Biochemist: A phenylalanine sits on a helix of our target, a DUF4259 domain-containing protein from Gammaproteobacteria. How does the starting nanobody meet it?

The target sequence is MAMGTWSFGNFDNDDAADHIAEIGQQLIGQIKEIIANDSKLEPDEPESAIVLCNMEILCCLVDGIKTRDVFLPLGPLPTGDTVKQWKEKYLTIWDSYIDGLAPDKEYKQLRRQIISETFDRFLFLVSYRESA

The starting nanobody is QVQLQESGGGLEQPGGSLRLSCATSGVDFDNAATGWYRQAPGKQRELVATFITEDYISYADFVEGRFTISRDNAKNTVYLQMNGLRPEDTAVYYCHALEMDLETWTLDDYWGQGTQVTVSS

The predicted pose of the binder on its target:
């Protein structure tokens, strides 16, 4: 039986493509599960960090393939509208709880900007990768 | 290949206005996020305003109401209208493009060389 292999790289075969798609779907699945539970989005809960980390990891996987000339299939992505809704919910909860943690004013401002940019970069990824 | 060139910076008084321009070549506005970042000496670079998609603009919280991003697709140019300038707006302003490379399906970041905005105190 011929293997679905097309070059010599670690990702140039069907088994590797299935593997990275599963990783992509696990990262997205964690985001979905956490966002569905408001208490996990409170800024001092570890799960709220996982949402941001996973979005950044997904973007990094896309960025990384250009150095290896490899397409990494991530599986189905959420829609742009879904990511906009996730951003709104995340920031609404973050805004309502962050002052209770007594953050430094500069930290609060810069952290909010980073959170917003994280969602915006992922929004770009899902909006344009799916449409092409 | 993508090229970004900023212009329109300069010296202005508090309460004044400036319009920054970013001439682009090789950017397909239908497949790119384009916008503006700034960096003051000793500070981290920060978002000012970006078209994430043609229908969604992201502004930094400190900018809402004073600055307006726009673009002219026929001229391949992105603009930042800056009103109500304050001394804390003093920084180098960078044009940025985030593009989906349709041949490789990767995200590519492109930066201009920057234009200086100085608001006197």
């Amino acid at each position: 039986m011929a293997m679905g292999t097309w070059s010599f790289g670690n990702f140039d075969n069907d088994d590797a493509a299935d593997h990275i798609a599963e990783i992509g779907q696990q990262l997205i699945g964690q985001i979905k599960e956490i966002i569905a539970n408001d208490s996990k989005l409170e800024p001092d809960e570890p799960e709220s960090a996982i949402v941001l980390c996973n979005m950044e990891i997904l973007c990094c996987l896309v960025d990384g393939i250009k150095t290896r000339d490899v397409f990494l299939p991530l599986g189905p992505l959420p829609t742009g509208d879904t990511v906009k809704q996730w951003k709104e919910k995340y920031l609404t909860i973050w805004d309502s709880y962050i002052d209770g943690l007594a953050p430094d004013k500069e930290y609060k401002q810069l952290r909010r900007q980073i959170i917003s940019e994280t969602f915006d970069r992922f929004l770009f990824l899902v909006s344009y990768r799916e449409s092409a | 290949q993508v090229q970004l060139q900023e212009s329109g910076g300069g010296l202005e008084q508090p309460g004044g206005s400036l319009r920054l321009s970013c001439a682009t070549s090789g950017v397909d506005f239908d497949n790119a996020a384009t916008g503006w970042y700034r960096q003051a000496p000793g500070k981290q670079r920060e978002l000012v305003a970006t078209f994430i998609t043609e229908d969604y603009i992201s502004y930094a919280d400190f900018v809402e109401g004073r600055f307006t991003i726009s673009r002219d697709n026929a001229k391949n140019t992105v603009y930042l209208q800056m009103n109500g300038l304050r001394p804390e707006d003093t920084a180098v302003y960078y044009c940025h493009a985030l593009e989906m490379d349709l041949e490789t399906w990767t995200l590519d970041d492109y930066w201009g060389q920057g234009t200086q905005v100085t608001v006197s105190s």

Structural biologist: Numbering sequentially along each chain, that is target Phe124. Around it are the binder's Ala33 from CDR1, Ile52 from CDR2, and Leu98 and Leu107 from CDR3. These structures and all the binding effects, however plausible, are computed rather than measured.

Biochemist: With that as our working design, how is binding affected by alanine in place of the binder's Asp109?

Structural biologist: Negatively, in the prediction. This CDR3 aspartate forms a salt bridge with target Arg121, although it lies near the like-charged Asp63. Alanine makes no lasting contact, and binder Leu98, Met100 and Leu107 also lose contacts. The cost may reflect that wider loosening of the loop more than the bridge alone.

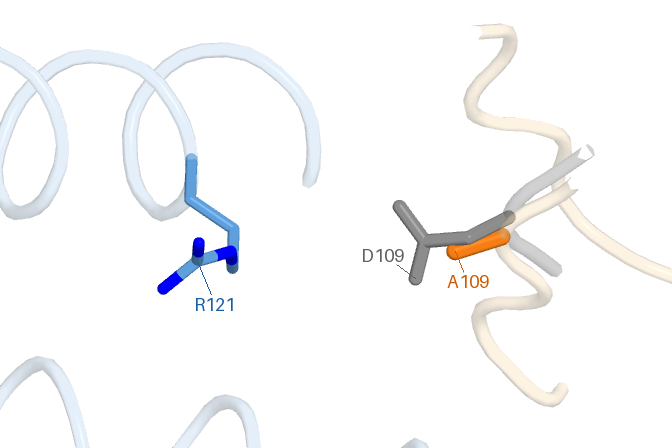
Alanine in place of Asp109 is shown near target Arg121, with the old side chain gray, the new one orange and the target blue. Only one of the repeated predictions is pictured each time, with dashes for its possible hydrogen bonds; the text counts only contacts that most of the models share.

Biochemist: Give a verdict on isoleucine in place of Glu99: tighter, looser or the same?

Structural biologist: The same, as modelled. Either side chain at this CDR3 position only grazes target Phe124. The framework gains hydrogen bonds while CDR3 loses some packing, and the glutamate stays.

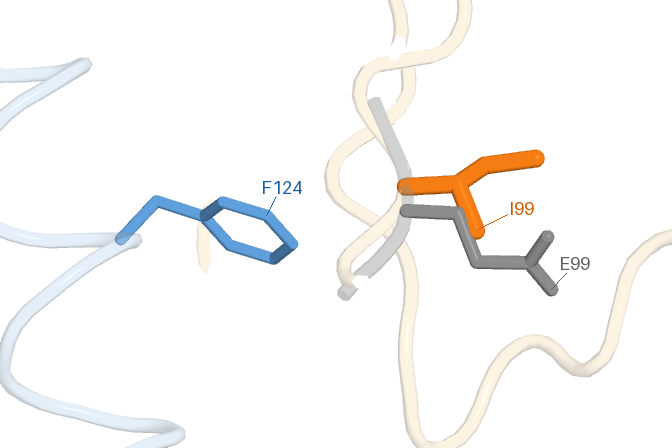
Isoleucine in place of Glu99 is shown with target Phe124.

Biochemist: Should I expect leucine in place of Glu99 to boost binding?

Structural biologist: No, expect no real change. Leucine also just brushes target Phe124, so a hydrophobic side chain probably finds little to bury against here.

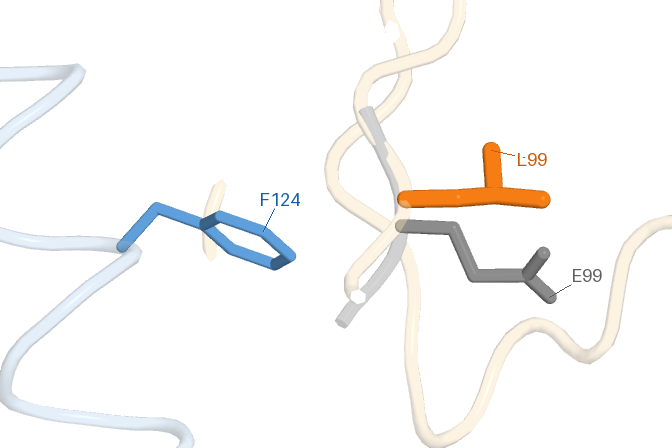
Leucine in place of Glu99 is shown with target Phe124.

Biochemist: Compared with the working design, does binding improve with tyrosine in place of Ile52 and serine in place of Thr53?

Structural biologist: No, predicted binding is on a par. In CDR2, tyrosine keeps isoleucine's contacts with target Asp120 and Phe124 but loses Leu123, while serine gives up a faint touch on Ser127. Binder Tyr56 gains a hydrogen bond to target Asp120, perhaps compensating.

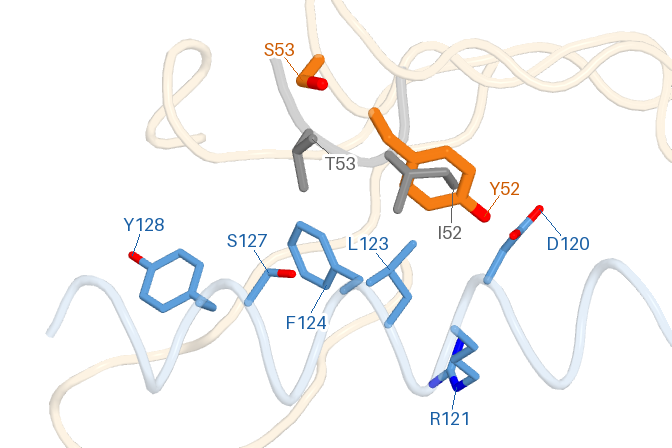
Tyrosine in place of Ile52 and serine in place of Thr53 appear with target Asp120, Leu123, Phe124 and Ser127.

Biochemist: Were the binder to carry tryptophan in place of Tyr56 and proline in place of Glu99, how would it fare?

Structural biologist: Likely far worse, with no reliable complex predicted. Tyr56 in CDR2 rests against target Lys84 and Leu123 and hydrogen-bonds to Lys87. Tryptophan is bulkier and lacks the hydroxyl, while proline could distort the CDR3 backbone. Either might be responsible.

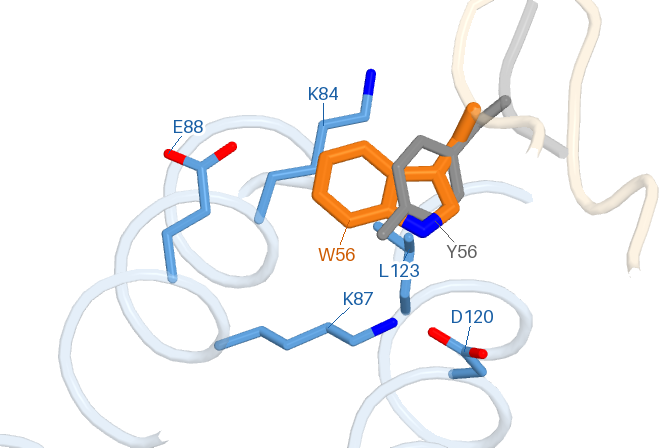
Tryptophan in place of Tyr56 appears with target Lys84, Lys87 and Leu123.

Biochemist: Imagine a variant with isoleucine in place of Met100 and glutamate in place of Leu107. How does its affinity compare?

Structural biologist: Its predicted affinity is far lower, and its placement is uncertain. In CDR3, Met100 lies against target Tyr128 and Arg129, and Leu107 sits among Cys59, Val62, Phe124 and Leu125. A carboxylate plausibly suits that greasy patch poorly, but the substitutions aren't tested separately.

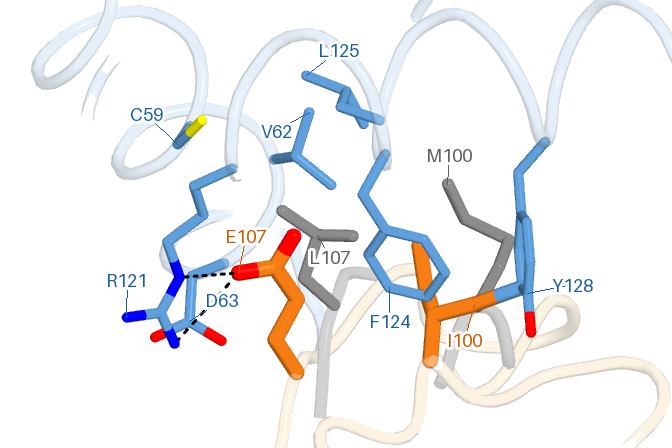
Glutamate in place of Leu107 and isoleucine in place of Met100 appear with target Cys59, Phe124, Leu125 and Tyr128.

Biochemist: How is binding affected by arginine in place of Leu107?

Structural biologist: Negatively, by prediction. Arginine forms a salt bridge with target Asp63, but abandons Val62, Phe124 and Leu125 and brings its charge near Arg121. The ion pair apparently cannot repay the lost hydrophobic burial.

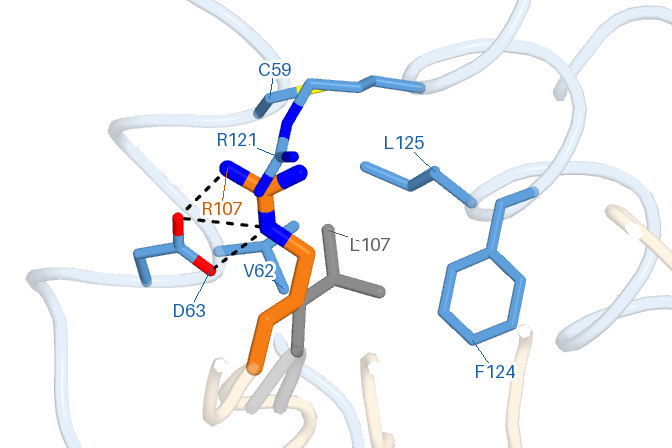
Arginine in place of Leu107 is drawn with target Asp63, Arg121, Phe124 and Leu125.

Biochemist: Your verdict on aspartate in place of Asn31 with asparagine in place of Ser58: tighter, looser or the same?

Structural biologist: The same, as computed. The CDR1 aspartate settles against target Tyr128, which Asn31 only skims. In CDR2, asparagine keeps serine's hydrogen bond to target Asp120 and adds Ser116. Packing is lost elsewhere, and the working design is still the starting one.

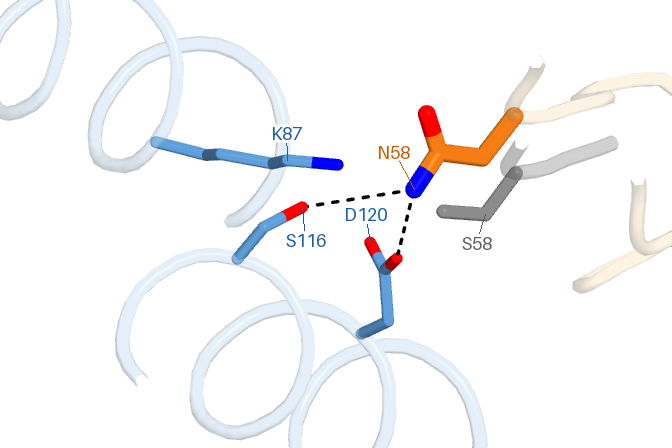
Asparagine in place of Ser58 is drawn with target Lys87, Ser116 and Asp120.

Biochemist: Should I expect a boost from valine in place of Ile52 and glycine in place of Trp105?

Structural biologist: Yes, a boost is predicted, and both enter the working design. Valine keeps isoleucine's contacts with target Asp120, Leu123 and Phe124. Glycine in CDR3 largely surrenders tryptophan's contacts with target Phe71, Arg129 and Ala132, so the contacts don't explain the gain. Perhaps the loop settles more easily, but neither substitution can take sole credit.

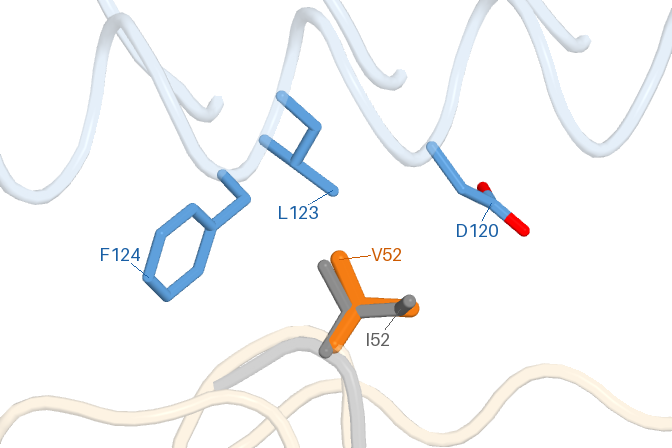
Valine in place of Ile52 is drawn with target Asp120, Leu123 and Phe124.

Biochemist: Against that working design, does binding improve with serine in place of Ala33 and methionine in place of Leu107?

Structural biologist: Yes, modelled binding improves, and both are kept. Serine touches target Phe124 as alanine does. Methionine retains target Cys59, Arg121, Phe124 and Leu125 and adds packing against Asp63, though a backbone hydrogen bond to Lys66 goes. Its flexible, uncharged chain may fit this patch well, but serine or new framework contacts could also contribute.

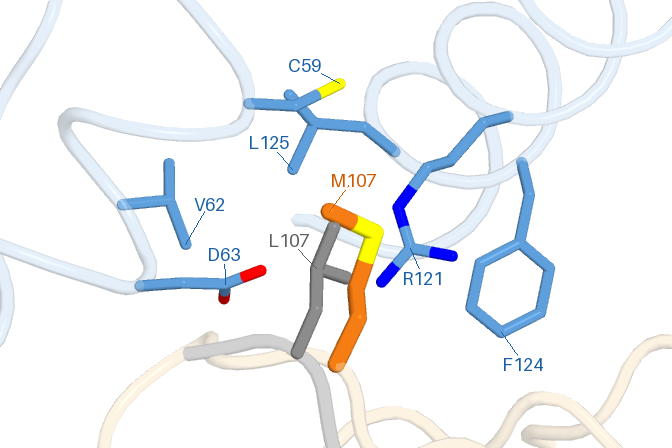
Methionine in place of Leu107 is shown with target Cys59, Asp63, Arg121, Phe124 and Leu125.

Biochemist: How would the binder fare with proline in place of Leu102?

Structural biologist: Likely on par, the prediction says. This CDR3 leucine has no stable contact, and proline scarcely reaches target Ala132, so little seems to be at stake. Leucine stays.

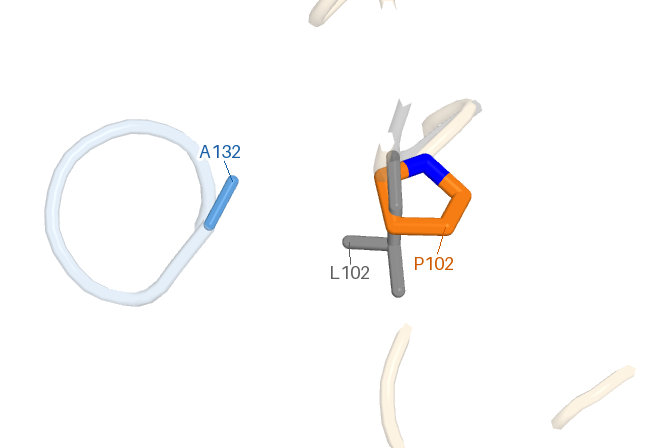
Proline in place of Leu102 is shown with target Ala132.

Biochemist: Imagine lysine in place of Ser33 and tyrosine in place of Asp55. How does affinity compare?

Structural biologist: It is predicted to be far lower, with no trustworthy arrangement of the partners. Ser33 lies directly against target Phe124, where a long, charged lysine may not fit. Asp55 in CDR2 only grazes target Lys84, but the tyrosine cannot be cleared of blame.

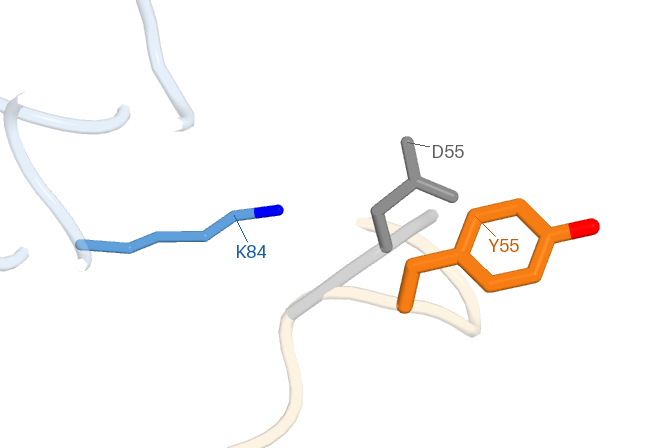
Tyrosine in place of Asp55 appears near target Lys84, with the variant laid onto the earlier design's pose.

Biochemist: How is binding affected by valine in place of Thr104 and tyrosine in place of Thr106?

Structural biologist: It isn't, really, as modelled. In CDR3, valine keeps target Asp69 and adds Val70, while tyrosine keeps Lys66 and hydrogen-bonds to Asp69. Lost framework contacts may cancel those gains, and neither substitution is retained.

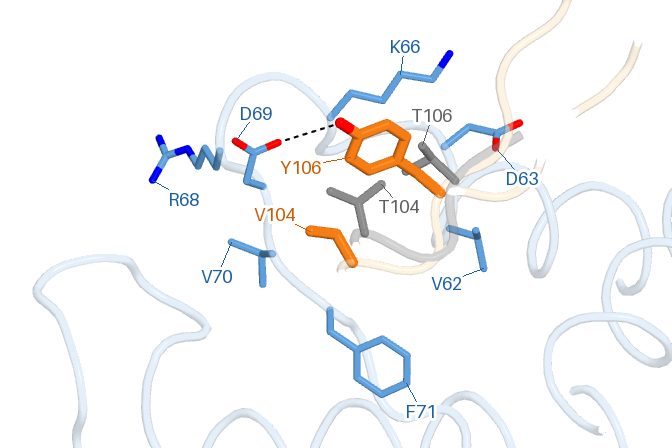
Tyrosine in place of Thr106 and valine in place of Thr104 appear with target Lys66, Asp69 and Val70.

Biochemist: Tighter, looser or the same with leucine in place of Glu103 and lysine in place of Asp109?

Structural biologist: The same, by prediction. Glu103 in CDR3 hardly meets target Phe71, whereas the leucine's backbone hydrogen-bonds to that of target Val70. Lysine loses the salt bridge to target Arg121. Either the effects offset, or the bridge matters little in this working design, which stays unchanged.

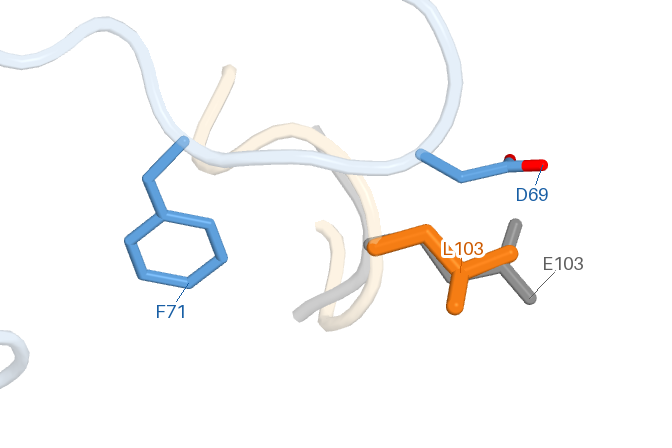
Leucine in place of Glu103 is drawn with target Asp69 and Phe71.

Biochemist: Should I expect a boost from phenylalanine in place of Asp30 and alanine in place of Thr53?

Structural biologist: No, expect about the same binding. Phenylalanine in CDR1 only skims target Tyr128, as aspartate does, and alanine loosens threonine's contact with that ring. Elsewhere, contacts come and go, and neither substitution is kept.

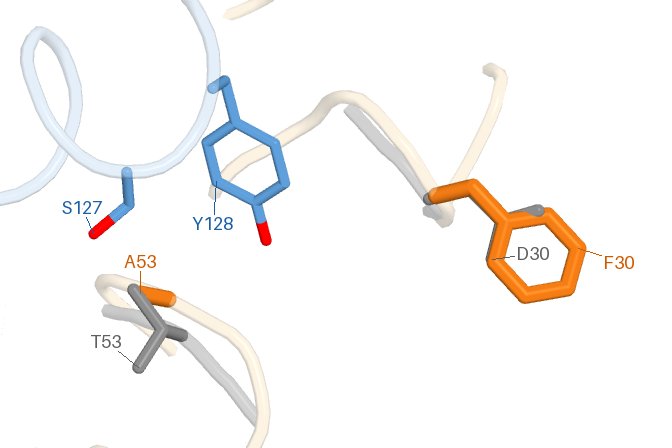
Alanine in place of Thr53 and phenylalanine in place of Asp30 appear with target Ser127 and Tyr128.

Biochemist: Does glutamate in place of Asp109 improve on the working design?

Structural biologist: No, computed binding is on a par. The charge is preserved, yet the salt bridge to target Arg121 fades to a slight touch. That suggests the bridge is dispensable in this background, although aspartate stays.

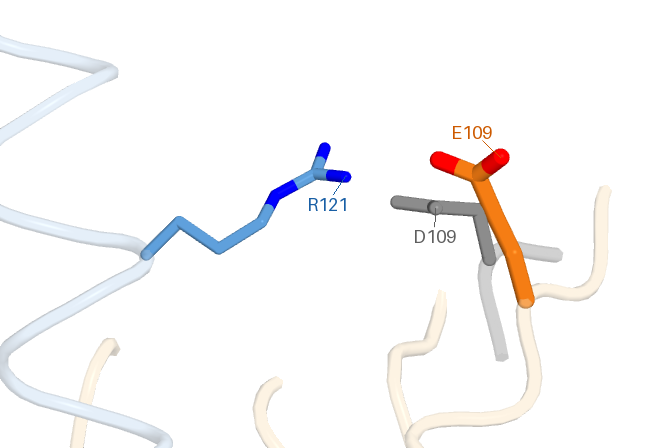
Glutamate in place of Asp109 is shown with target Arg121.

Biochemist: Were the binder to carry asparagine in place of Asp30, how would it fare?

Structural biologist: It is expected to be on par. Acid and amide alike sit at the fringe of target Tyr128, so the charge seems unimportant, and the working design stands.

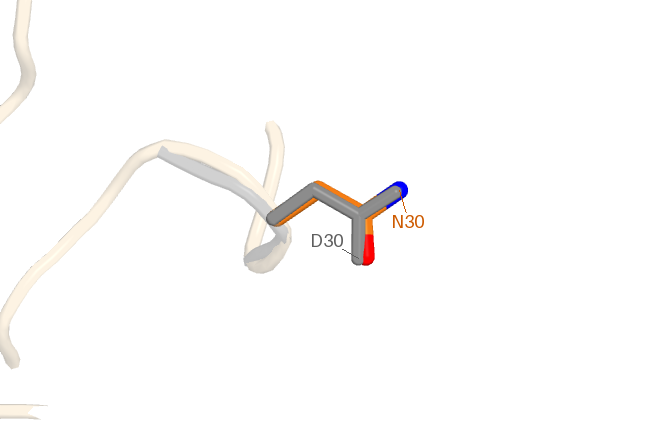
Asparagine in place of Asp30 is shown with no target residue close enough to draw.

Biochemist: Imagine a variant differing only by phenylalanine in place of Met100. How does its affinity compare?

Structural biologist: Its predicted affinity is higher, and the substitution is kept. By now methionine contacts target Phe124, Leu125, Tyr128 and Arg129. Phenylalanine trades Leu125 for Phe71 and retains the rest. A ring probably suits these aromatic neighbours, even though binder Thr53, Thr104 and Thr106 lose some packing.

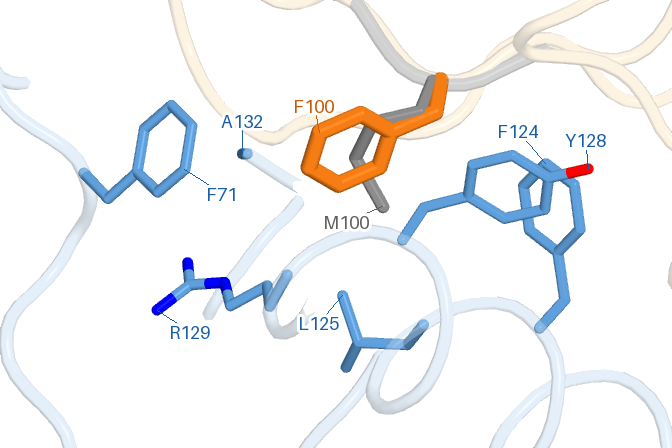
Phenylalanine in place of Met100 is shown with target Phe71, Phe124, Tyr128 and Arg129.

Biochemist: Which design is best overall?

Structural biologist: The one carrying Ser33, Val52, Phe100, Gly105 and Met107. It is predicted to bind far better than the start, with a confidently modelled interface.

Its sequence is QVQLQESGGGLEQPGGSLRLSCATSGVDFDNASTGWYRQAPGKQRELVATFVTEDYISYADFVEGRFTISRDNAKNTVYLQMNGLRPEDTAVYYCHALEFDLETGTMDDYWGQGTQVTVSS

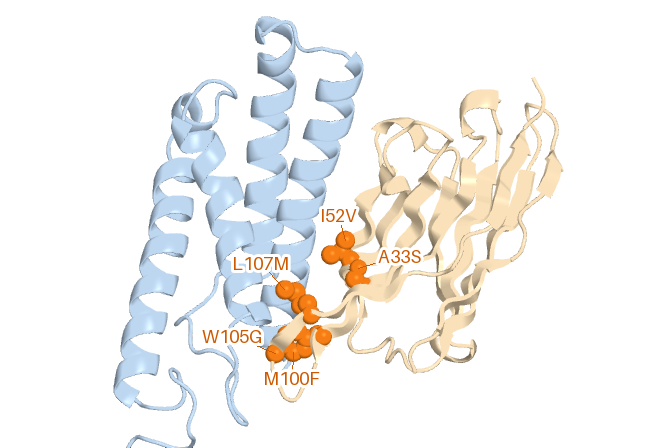
The whole final complex shows the target in pale blue and the binder in pale orange, with side chains that differ from the start as orange spheres.

Biochemist: So what does this target want from a binder?

Structural biologist: The predictions favor hydrophobic cover around target Phe124. That means an aromatic ring at binder position 100, reaching target Phe71 and Tyr128, and a flexible nonpolar chain at 107, against target Cys59 and Leu125. They also favor a small residue at binder position 33, a compact aliphatic one at 52 and glycine at 105, though these and methionine 107 bring their gains in pairs.

Polar contacts surround that core. Binder Tyr56 and Ser58 hydrogen-bond to target Lys87, Ser58 also to Asp120, and framework Tyr37 to target Glu117. Binder Asp61 and Asp109 pair with target Arg112 and Arg121, although the need for Asp109 seems to depend on context.

The predictions argue against charge at binder position 107, even when it offers a salt bridge. They also warn against lysine at 33 with tyrosine at 55, and tryptophan at 56 with proline at 99. At fringe positions such as 30 and 102, the substitutions tried make little predicted difference.